The target was a Sel1 repeat family protein from Alphaproteobacteria.

Target sequence: MLYGSKSGLDTEESVVYNFNQLERRAKDLIKAGRSADAIKIYLFMADGDQSLDGGYLGERLGICYEAIGDLHAAKYWYGRAVEENPDVRLASAEARVRLGEVSIHDIVDLAGK

Starting minibinder sequence: MSLKEKLEKVAERIKEEFGEKVKVKVEFDEKKNLYRIFINFPGSKGLIIVKVKKGTPIVGVQQIGGHKNEEESDRKNNKIIKILRELL

In silico complex, binder last:
């Protein structure tokens, strides 16, 4: 009784993570061309921090989604990064502009066919 | 014991572990339903943040800046993680 209830409660109610270690794994996954798996780690970290760590996690997610070709998600996350810290997330702002400039003639050209 | 009381006790233990010069501050962000413990080491440009969102079992420990290598960062984080595991 003493062991099960206390141990089970502590284990199930709190799990403590070294977020620096998680990110190192995410960065290794990116280097290995597995950005989709890195996204899982960054989303997990973002769930625990609504400020996105001053927008940092949003910028990392933008990079990962761009790498797997999900440009809509990439633009969203770069936008969130800029919203949290516009003075610091200049790379995210530039990326958001770049992705928002999907050529209208490319879109119209497809629709005209 | 409430989560706030537990985290204040964690903060006291962190001061004991790292010494009186370490500044430790517990804050609650009501809009995000998130407790943070800010741990500032003297002479360092960086800090360690413990992040605890109410209603989830997830506790994150993260050093932001100020460290020279991963081993130093992990050593500090692991001491804080041990305290958290004992009190939470």
């Amino acid at each position: 009784m003493l062991y099960g209830s206390k141990s089970g409660l502590d284990t199930e109610e709190s799990v403590v993570y070294n977020f620096n270690q998680l990110e190192r794994r995410a960065k290794d996954l990116i280097k290995a061309g597995r950005s989709a798996d890195a996204i899982k780690i960054y989303l997990f970290m973002a769930d625990g921090d609504q400020s996105l760590d001053g927008g940092y996690l949003g910028e990392r997610l933008g990079i990962c989604y761009e790498a797997i070709g999900d440009l809509h998600a990439a633009k969203y996350w770069y936008g969130r990064a800029v919203e949290e810290n516009p003075d610091v997330r200049l790379a995210s702002a530039e990326a958001r502009v770049r992705l928002g400039e999907v050529s209208i003639h490319d879109i119209v050209d497809l629709a005209g066919k | 014991m409430s989560l706030k009381e537990k985290l204040e006790k964690v903060a006291e233990r962190i001061k004991e572990e790292f010494g009186e010069k370490v500044k430790v501050k517990v804050e609650f962000d009501e809009k995000k339903n998130l407790y943070r413990i800010f741990i500032n080491f003297p002479g360092s440009k960086g800090l360690i943040i413990v992040k605890v969102k109410k209603g989830t079992p997830i506790v994150g420990v993260q050093q932001i800046g100020g460290h020279k290598n991963e081993e130093e960062s992990d050593r500090k984080n692991n001491k804080i993680i041990k305290i958290l595991r004992e009190l939470l």

Every structure and effect on binding described here was predicted by computation, and none was measured.

## Variant 1

With P to A at position 57 and L to D at position 84, the binder was predicted to be far weaker than the incumbent (the best design so far, here the starting one), and no reliable complex emerged. Binder P57, in a loop, had made a backbone hydrogen bond to target V15, while L84, on the binder's second helix, lay against target V16. Alanine could keep such a bond, but a carboxylate is a poor partner for valine, making the aspartate a plausible culprit. Both mutations were discarded.

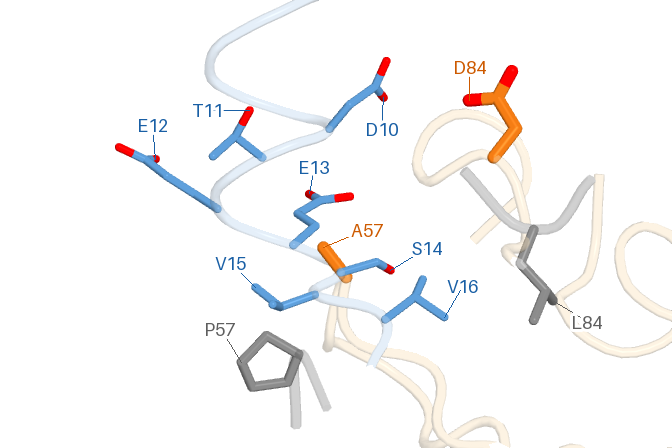
P to A at position 57 and L to D at position 84, overlaid on the earlier pose near target V15 and V16, with old side chains gray, new ones orange and target residues blue. The close-ups each come from a single predicted structure, whose polar contacts are dashed; the discussion ignores those that don't recur across predictions.

## Variant 2

If tested, K to L at position 32 with Q to N at position 63 was expected to come out behind the incumbent. In its loop, L32 still touched target Q50 but no longer S51. On the fourth strand, N63 kept the backbone hydrogen bond to target N20 and added further contact with it. Elsewhere, however, binder D74 and N77 lost their hydrogen bonds to target N18, which may have outweighed that local gain.

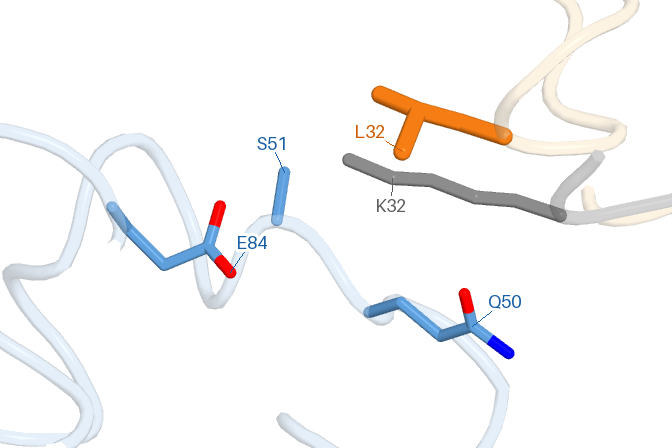
K to L at position 32, with target Q50 and S51.

## Variant 3

Carrying K to G at position 53, P to W at position 57, I to S at position 58 and N to Y at position 77, the binder was predicted to attach far less firmly. Its placement became uncertain. Loop residue K53 had been peripheral, but I58, on the fourth strand, had rested against target Y17 and F44, and helical N77 had hydrogen-bonded to target N18 and N20. Small, polar serine covers aromatic rings poorly, and tyrosine probably could not reproduce the amide's bonds.

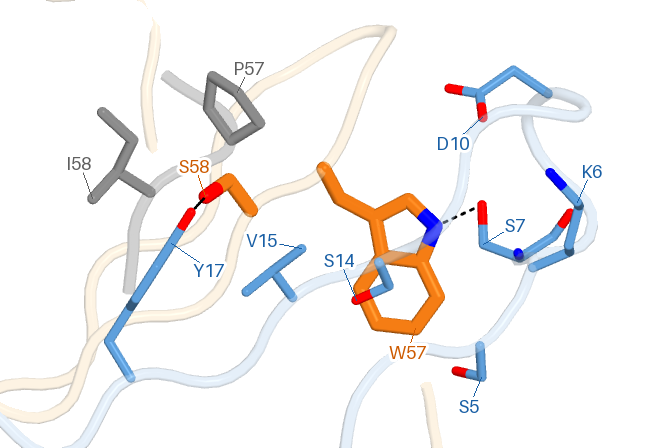
P to W at position 57 and I to S at position 58, near target V15 and Y17.

## Variant 4

Against the target, the variant with L to N at position 34 and L to D at position 84 performed far worse than the incumbent in the prediction, which found no convincing arrangement. L34, on the binder's second strand, had only grazed target G48 and D49. The mutation shared with variant 1 strengthened the suspicion that a charge was unwelcome beside target V16.

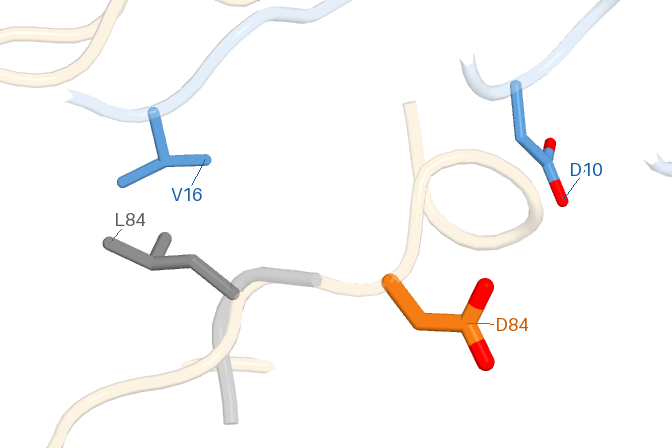
L to D at position 84, overlaid on the earlier pose with target D10 and V16.

## Variant 5

V to I at position 59 with I to P at position 64 gave a weaker predicted binder than the incumbent. I59 preserved the fourth strand's backbone pairing with target V15 and Y17, still touched V16 and also reached S14. The binder's loop residue 64 lost only a marginal contact with target D53. These contacts did not explain the decline.

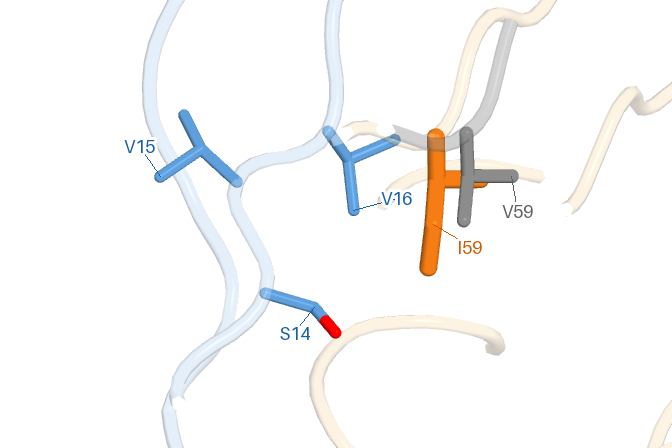
V to I at position 59, with target S14, V15 and V16.

## Variant 6

The combination of I to L at position 81 and L to R at position 84 was expected to come out far behind the incumbent, and could not be docked with confidence. Both original side chains had reached from the second helix to target V16, with I81 also touching N18. Arginine, like aspartate, brought charge to this nonpolar contact, although the altered branching at position 81 may also have mattered.

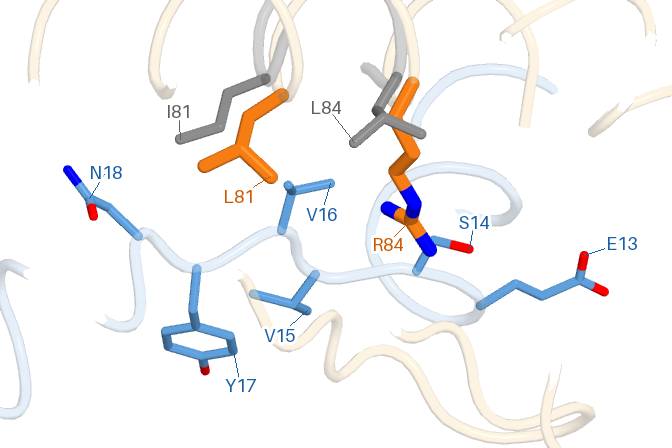
I to L at position 81 and L to R at position 84, overlaid on the earlier pose near target V16 and N18.

## Variant 7

With Q to N at position 62 and N to H at position 77, the binder was predicted to hold the target less firmly. On the fourth strand, N62 stayed against target F19 but lost the hydrogen bond to D53, plausibly because it was shorter. H77 bonded to target N20 but gave up N18, as did binder D74. The loss of these polar contacts offered a likely explanation.

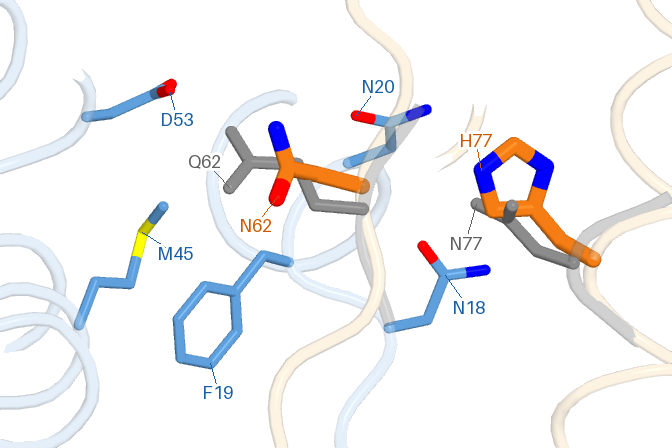
Q to N at position 62 and N to H at position 77, with target N18, F19, N20 and D53.

## Variant 8

The variant with D to F at position 74 and R to I at position 85 performed far worse than the incumbent in the model, yielding no trustworthy pose. On the second helix, D74 had made a hydrogen bond to target N18 and a salt bridge to R24, while binder R85 lay against target V16. Phenylalanine could replace neither of the aspartate's interactions, a likely cost, though it was not tested alone.

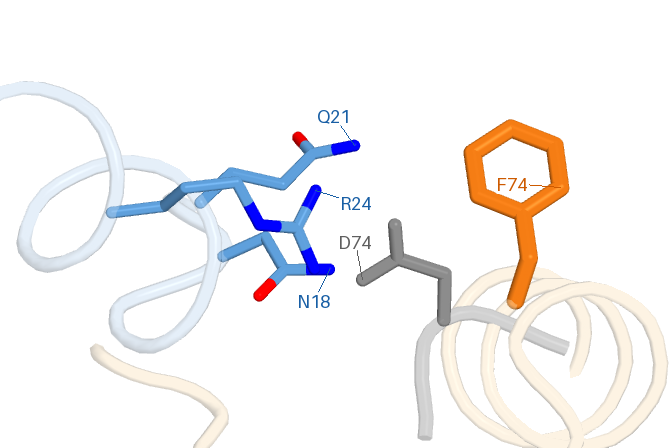
D to F at position 74, with target N18, Q21 and R24.

## Variant 9

K to Y at position 53, G to A at position 60, Q to I at position 62 and Q to P at position 63 together made a far weaker predicted binder. No dependable pose was found. Three of the mutations fell in the strand that paired with the target, where G60 had skimmed target Y17 and F19. Isoleucine could not replace the side-chain hydrogen bond to target D53, and proline, lacking a backbone NH, may have disturbed the bond to target N20.

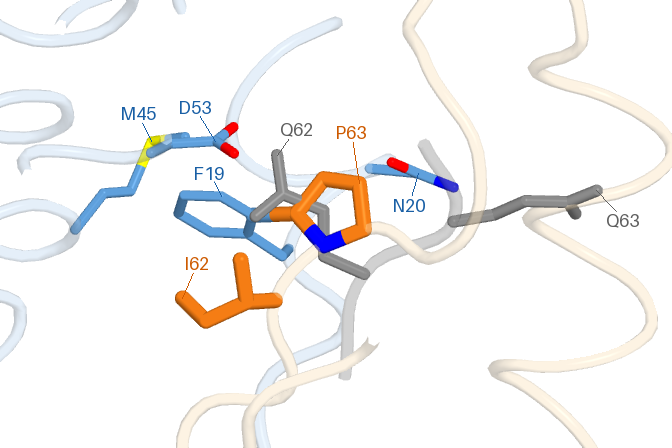
Q to I at position 62 and Q to P at position 63, near target F19, N20 and D53.

## Variant 10

If tested, K to M at position 32, P to S at position 57, V to A at position 59 and G to A at position 60 were together expected to fall far behind the incumbent. The modelled complex was unreliable. Binder P57 and V59 had bonded to the backbone of the target's strand, with V59 also covering V16. Losing a rigid proline and a strand-favoring valine may have loosened this pairing.

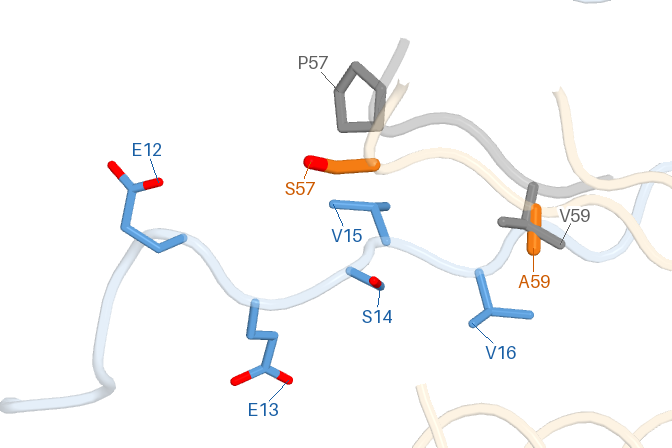
V to A at position 59 and P to S at position 57, near target S14, V15 and V16.

## Variant 11

Carrying K to Q at position 32, L to I at position 34, D to S at position 74 and R to S at position 85, the binder was predicted to attach far less firmly, without a well-defined position. The first two sites had lain by the target's loop from G48 to S51. As in variant 8, the helix gave up both the aspartate facing target R24 and the arginine over target V16, so either could have been responsible.

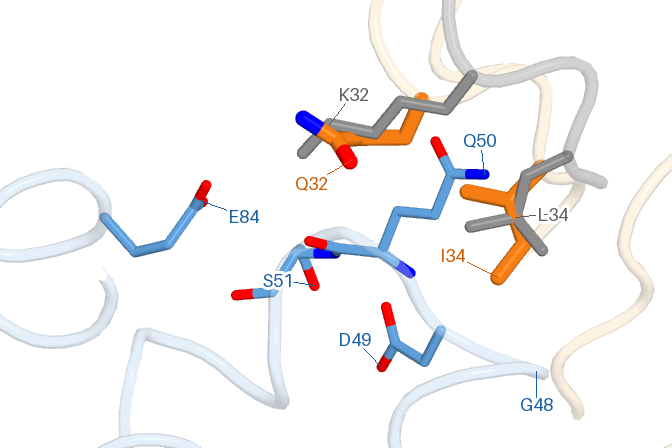
K to Q at position 32 and L to I at position 34, near target G48 to S51.

## Variant 12

The variant combining K to R at position 51, Q to E at position 62, N to H at position 77 and N to T at position 78 was computed to perform far worse than the incumbent. Its pose was doubtful. On the third strand, arginine retained the charge that had paired with target D49, and helical N78 had only brushed target N18. More suspect were a glutamate facing acidic target D53 and the histidine already seen in variant 7.

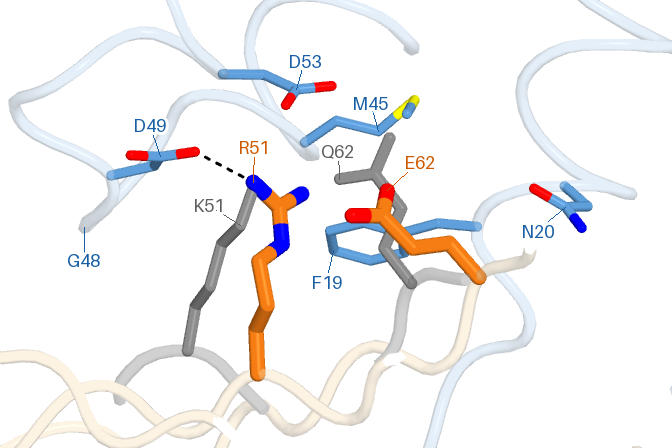
K to R at position 51 and Q to E at position 62, near target F19, D49 and D53.

## Variant 13

L to M at position 34 with K to E at position 51 gave a predicted binder about as effective as the incumbent, which stayed in place. M34 made no lasting contact. E51 exchanged the salt bridge to target D49 for a close approach of like charges, but hydrogen-bonded to target S51, while binder I58 traded target Y17 for F19. The salt bridge thus seemed dispensable, or its loss was compensated.

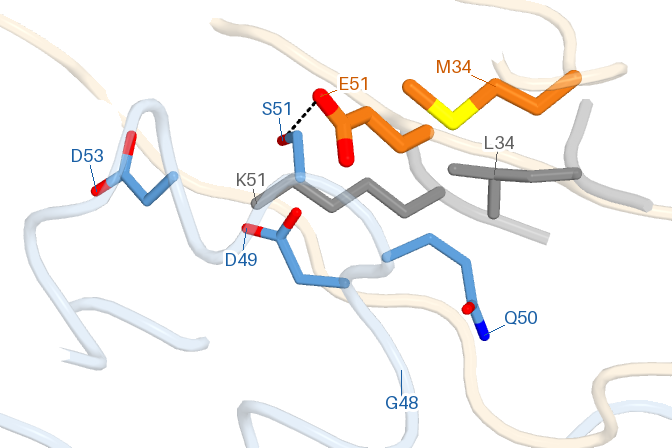
K to E at position 51 and L to M at position 34, with target D49 and S51.

## Variant 14

K to E at position 53, I to V at position 64, L to R at position 84 and R to N at position 85 were together expected to come out far behind the incumbent. No credible complex resulted. Binder loop residues K53 and I64 had made only glancing contacts. The likelier damage lay at target V16, where the binder again offered a charge at position 84 and also shortened the neighboring side chain.

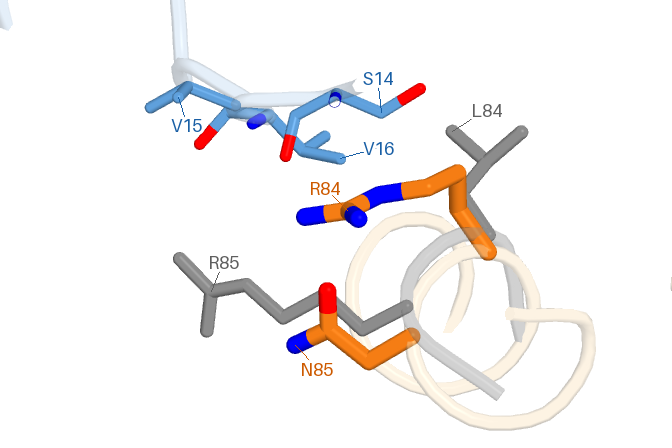
L to R at position 84 and R to N at position 85, overlaid on the earlier pose near target V16.

## Variant 15

Carrying T to G at position 56 and L to V at position 84, the binder was predicted to attach far more firmly, and it became the incumbent. V84 kept a nonpolar contact with target V16, while loop position 56 had no persistent contact before or after. Binder I58 gained contacts with target F19 and D47, although binder K32 came near like-charged target R80. A smaller side chain or a more flexible loop may have improved the seating, but the two effects were not separated.

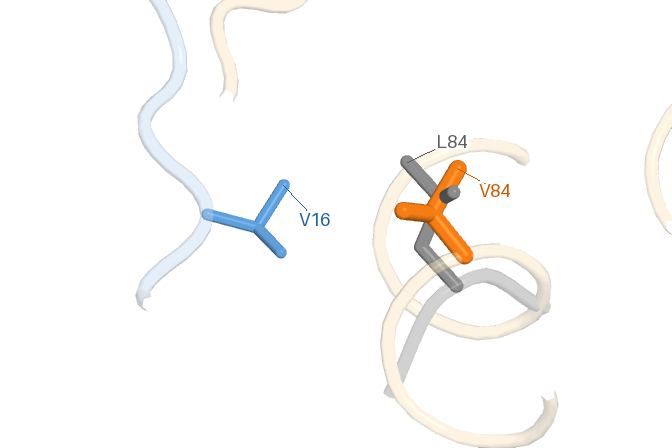
L to V at position 84, with target V16.

## Variant 16

The variant with K to R at position 6, K to Q at position 53, Q to L at position 62 and K to I at position 68 performed far worse than the new incumbent in the prediction. Binder positions 6 and 68 had no stable target contact. Q53 lost the hydrogen bond that lysine had been making to the backbone of target D47, and L62 touched target F19 and D53 without bonding to the latter. Binder I58 also withdrew from target D47 and G48. Nonpolar contact apparently did not make up for these losses.

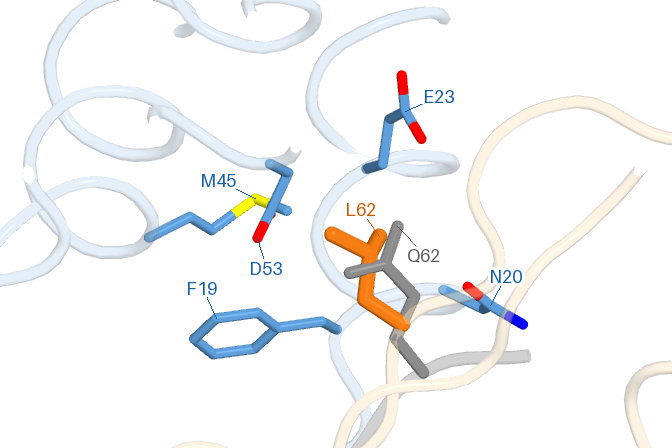
Q to L at position 62, with target F19, N20 and D53.

## Variant 17

K to L at position 6, L to S at position 34, I to W at position 81 and R to F at position 85 produced a far weaker predicted binder with no assured pose. The first two sites had contributed little contact. I81 had fitted against target V16 and N18, and the incumbent's R85 had hydrogen-bonded to the backbone of V16. Aromatic replacements could have crowded this region, and phenylalanine could not supply that bond.

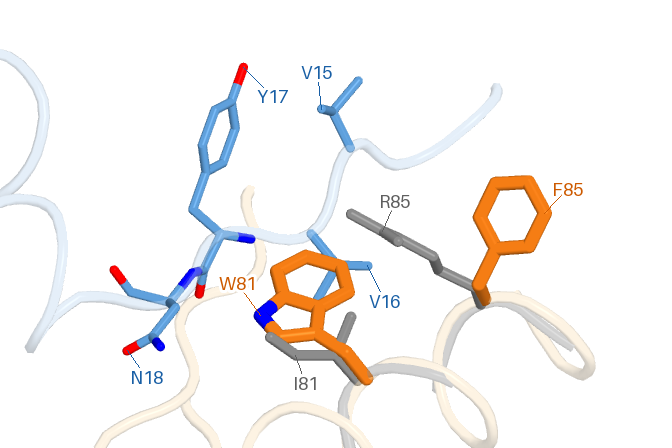
I to W at position 81 and R to F at position 85, overlaid on the earlier pose near target V16 and N18.

## Variant 18

If tested, K to R at position 6, K to P at position 51, V to F at position 59 and N to K at position 77 were together expected to finish far behind the incumbent. The binder could not be placed reliably. Proline removed salt bridges to target D49 and D53 and may have distorted the third strand. Phenylalanine added bulk beside target V16, and lysine replaced the amide that had bridged target N18 and N20. Any of these could have contributed.

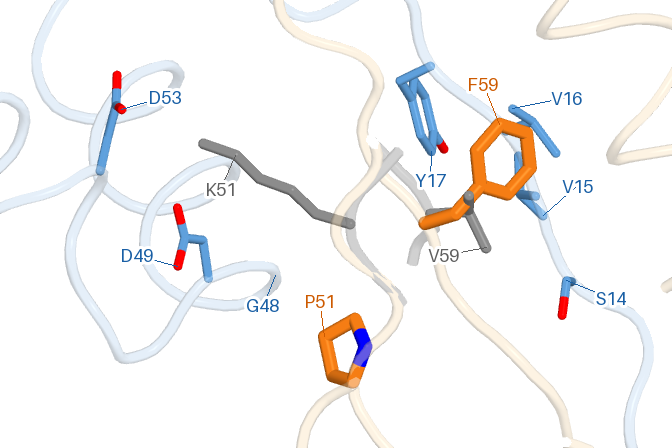
V to F at position 59 and K to P at position 51, overlaid on the earlier pose near target V16, D49 and D53.

## Variant 19

Carrying G to D at position 43, Q to M at position 63, I to E at position 64 and I to L at position 80, the binder was predicted to attach more firmly, and it replaced the incumbent. Loop position 43 and helix position 80 made no regular target contact. M63 kept the backbone bond to target N20, whereas E64 sat near like-charged target D53, which hardly explained a gain. The pose shifted, however. Binder K32 left target Q50, S51 and R80 for a salt bridge with D47, and binder R36 reached target Q50 and the backbone of G48. This rearrangement may have helped, but no single mutation could be credited.

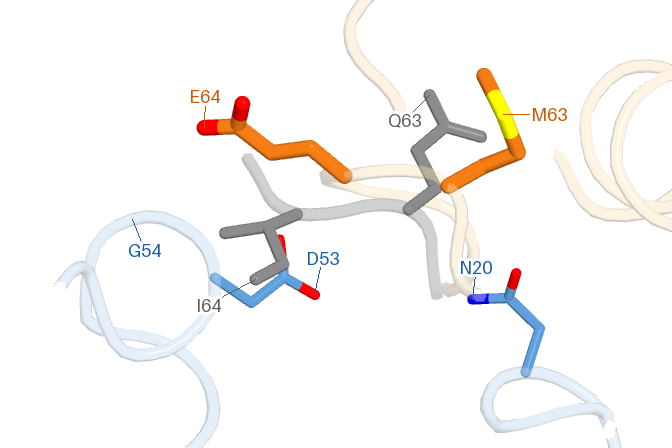
I to E at position 64 and Q to M at position 63, with the old binder overlaid on the new pose near target N20, D53 and G54.

## What the predictions favored

The best design was variant 19, which also retained both mutations of variant 15. It had a confidently modelled interface and was predicted to bind far better than the starting design.

Final sequence: MSLKEKLEKVAERIKEEFGEKVKVKVEFDEKKNLYRIFINFPDSKGLIIVKVKKGGPIVGVQMEGGHKNEEESDRKNNKLIKIVRELL

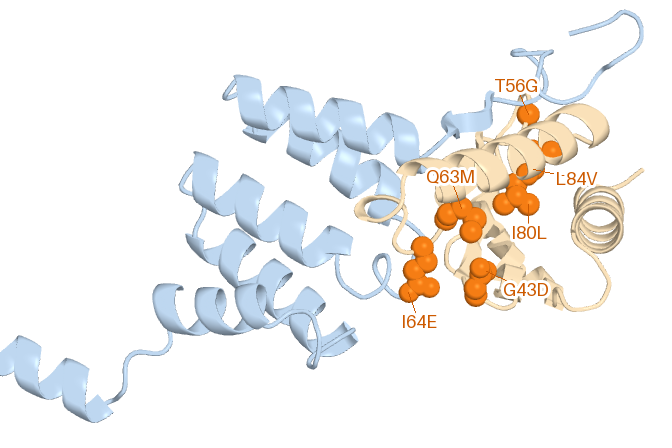
The whole final complex, with the target pale blue, the binder pale orange and side chains differing from the start as orange spheres.

The predictions favored a binder that paired with the target's strand from V15 to F19 through the backbones of P57, V59 and V61, with position 63 bonding to target N20. Nonpolar side chains of modest size accompanied this pairing: binder I58 against target Y17 and F44, and binder V59, I81 and V84 around target V16, which binder R85 also touched.

On the polar side, the favored designs kept binder N77 bonded to target N18 and N20, and acidic E70 and D74 facing target R24. Binder Q62 lay on target F19 while bonding to an aspartate, first D53 and finally D49. The target's acidic loop around D47 and D49 met binder K32, R36 and K51, although the pairings varied and one charge reversal at position 51 was tolerated.

The predictions argued against charge at binder position 84, aromatic bulk around target V16, proline within the binder's strands, and replacement of I58, Q62, D74 or N77. Since every variant combined mutations, these preferences remained inferences from recurring patterns.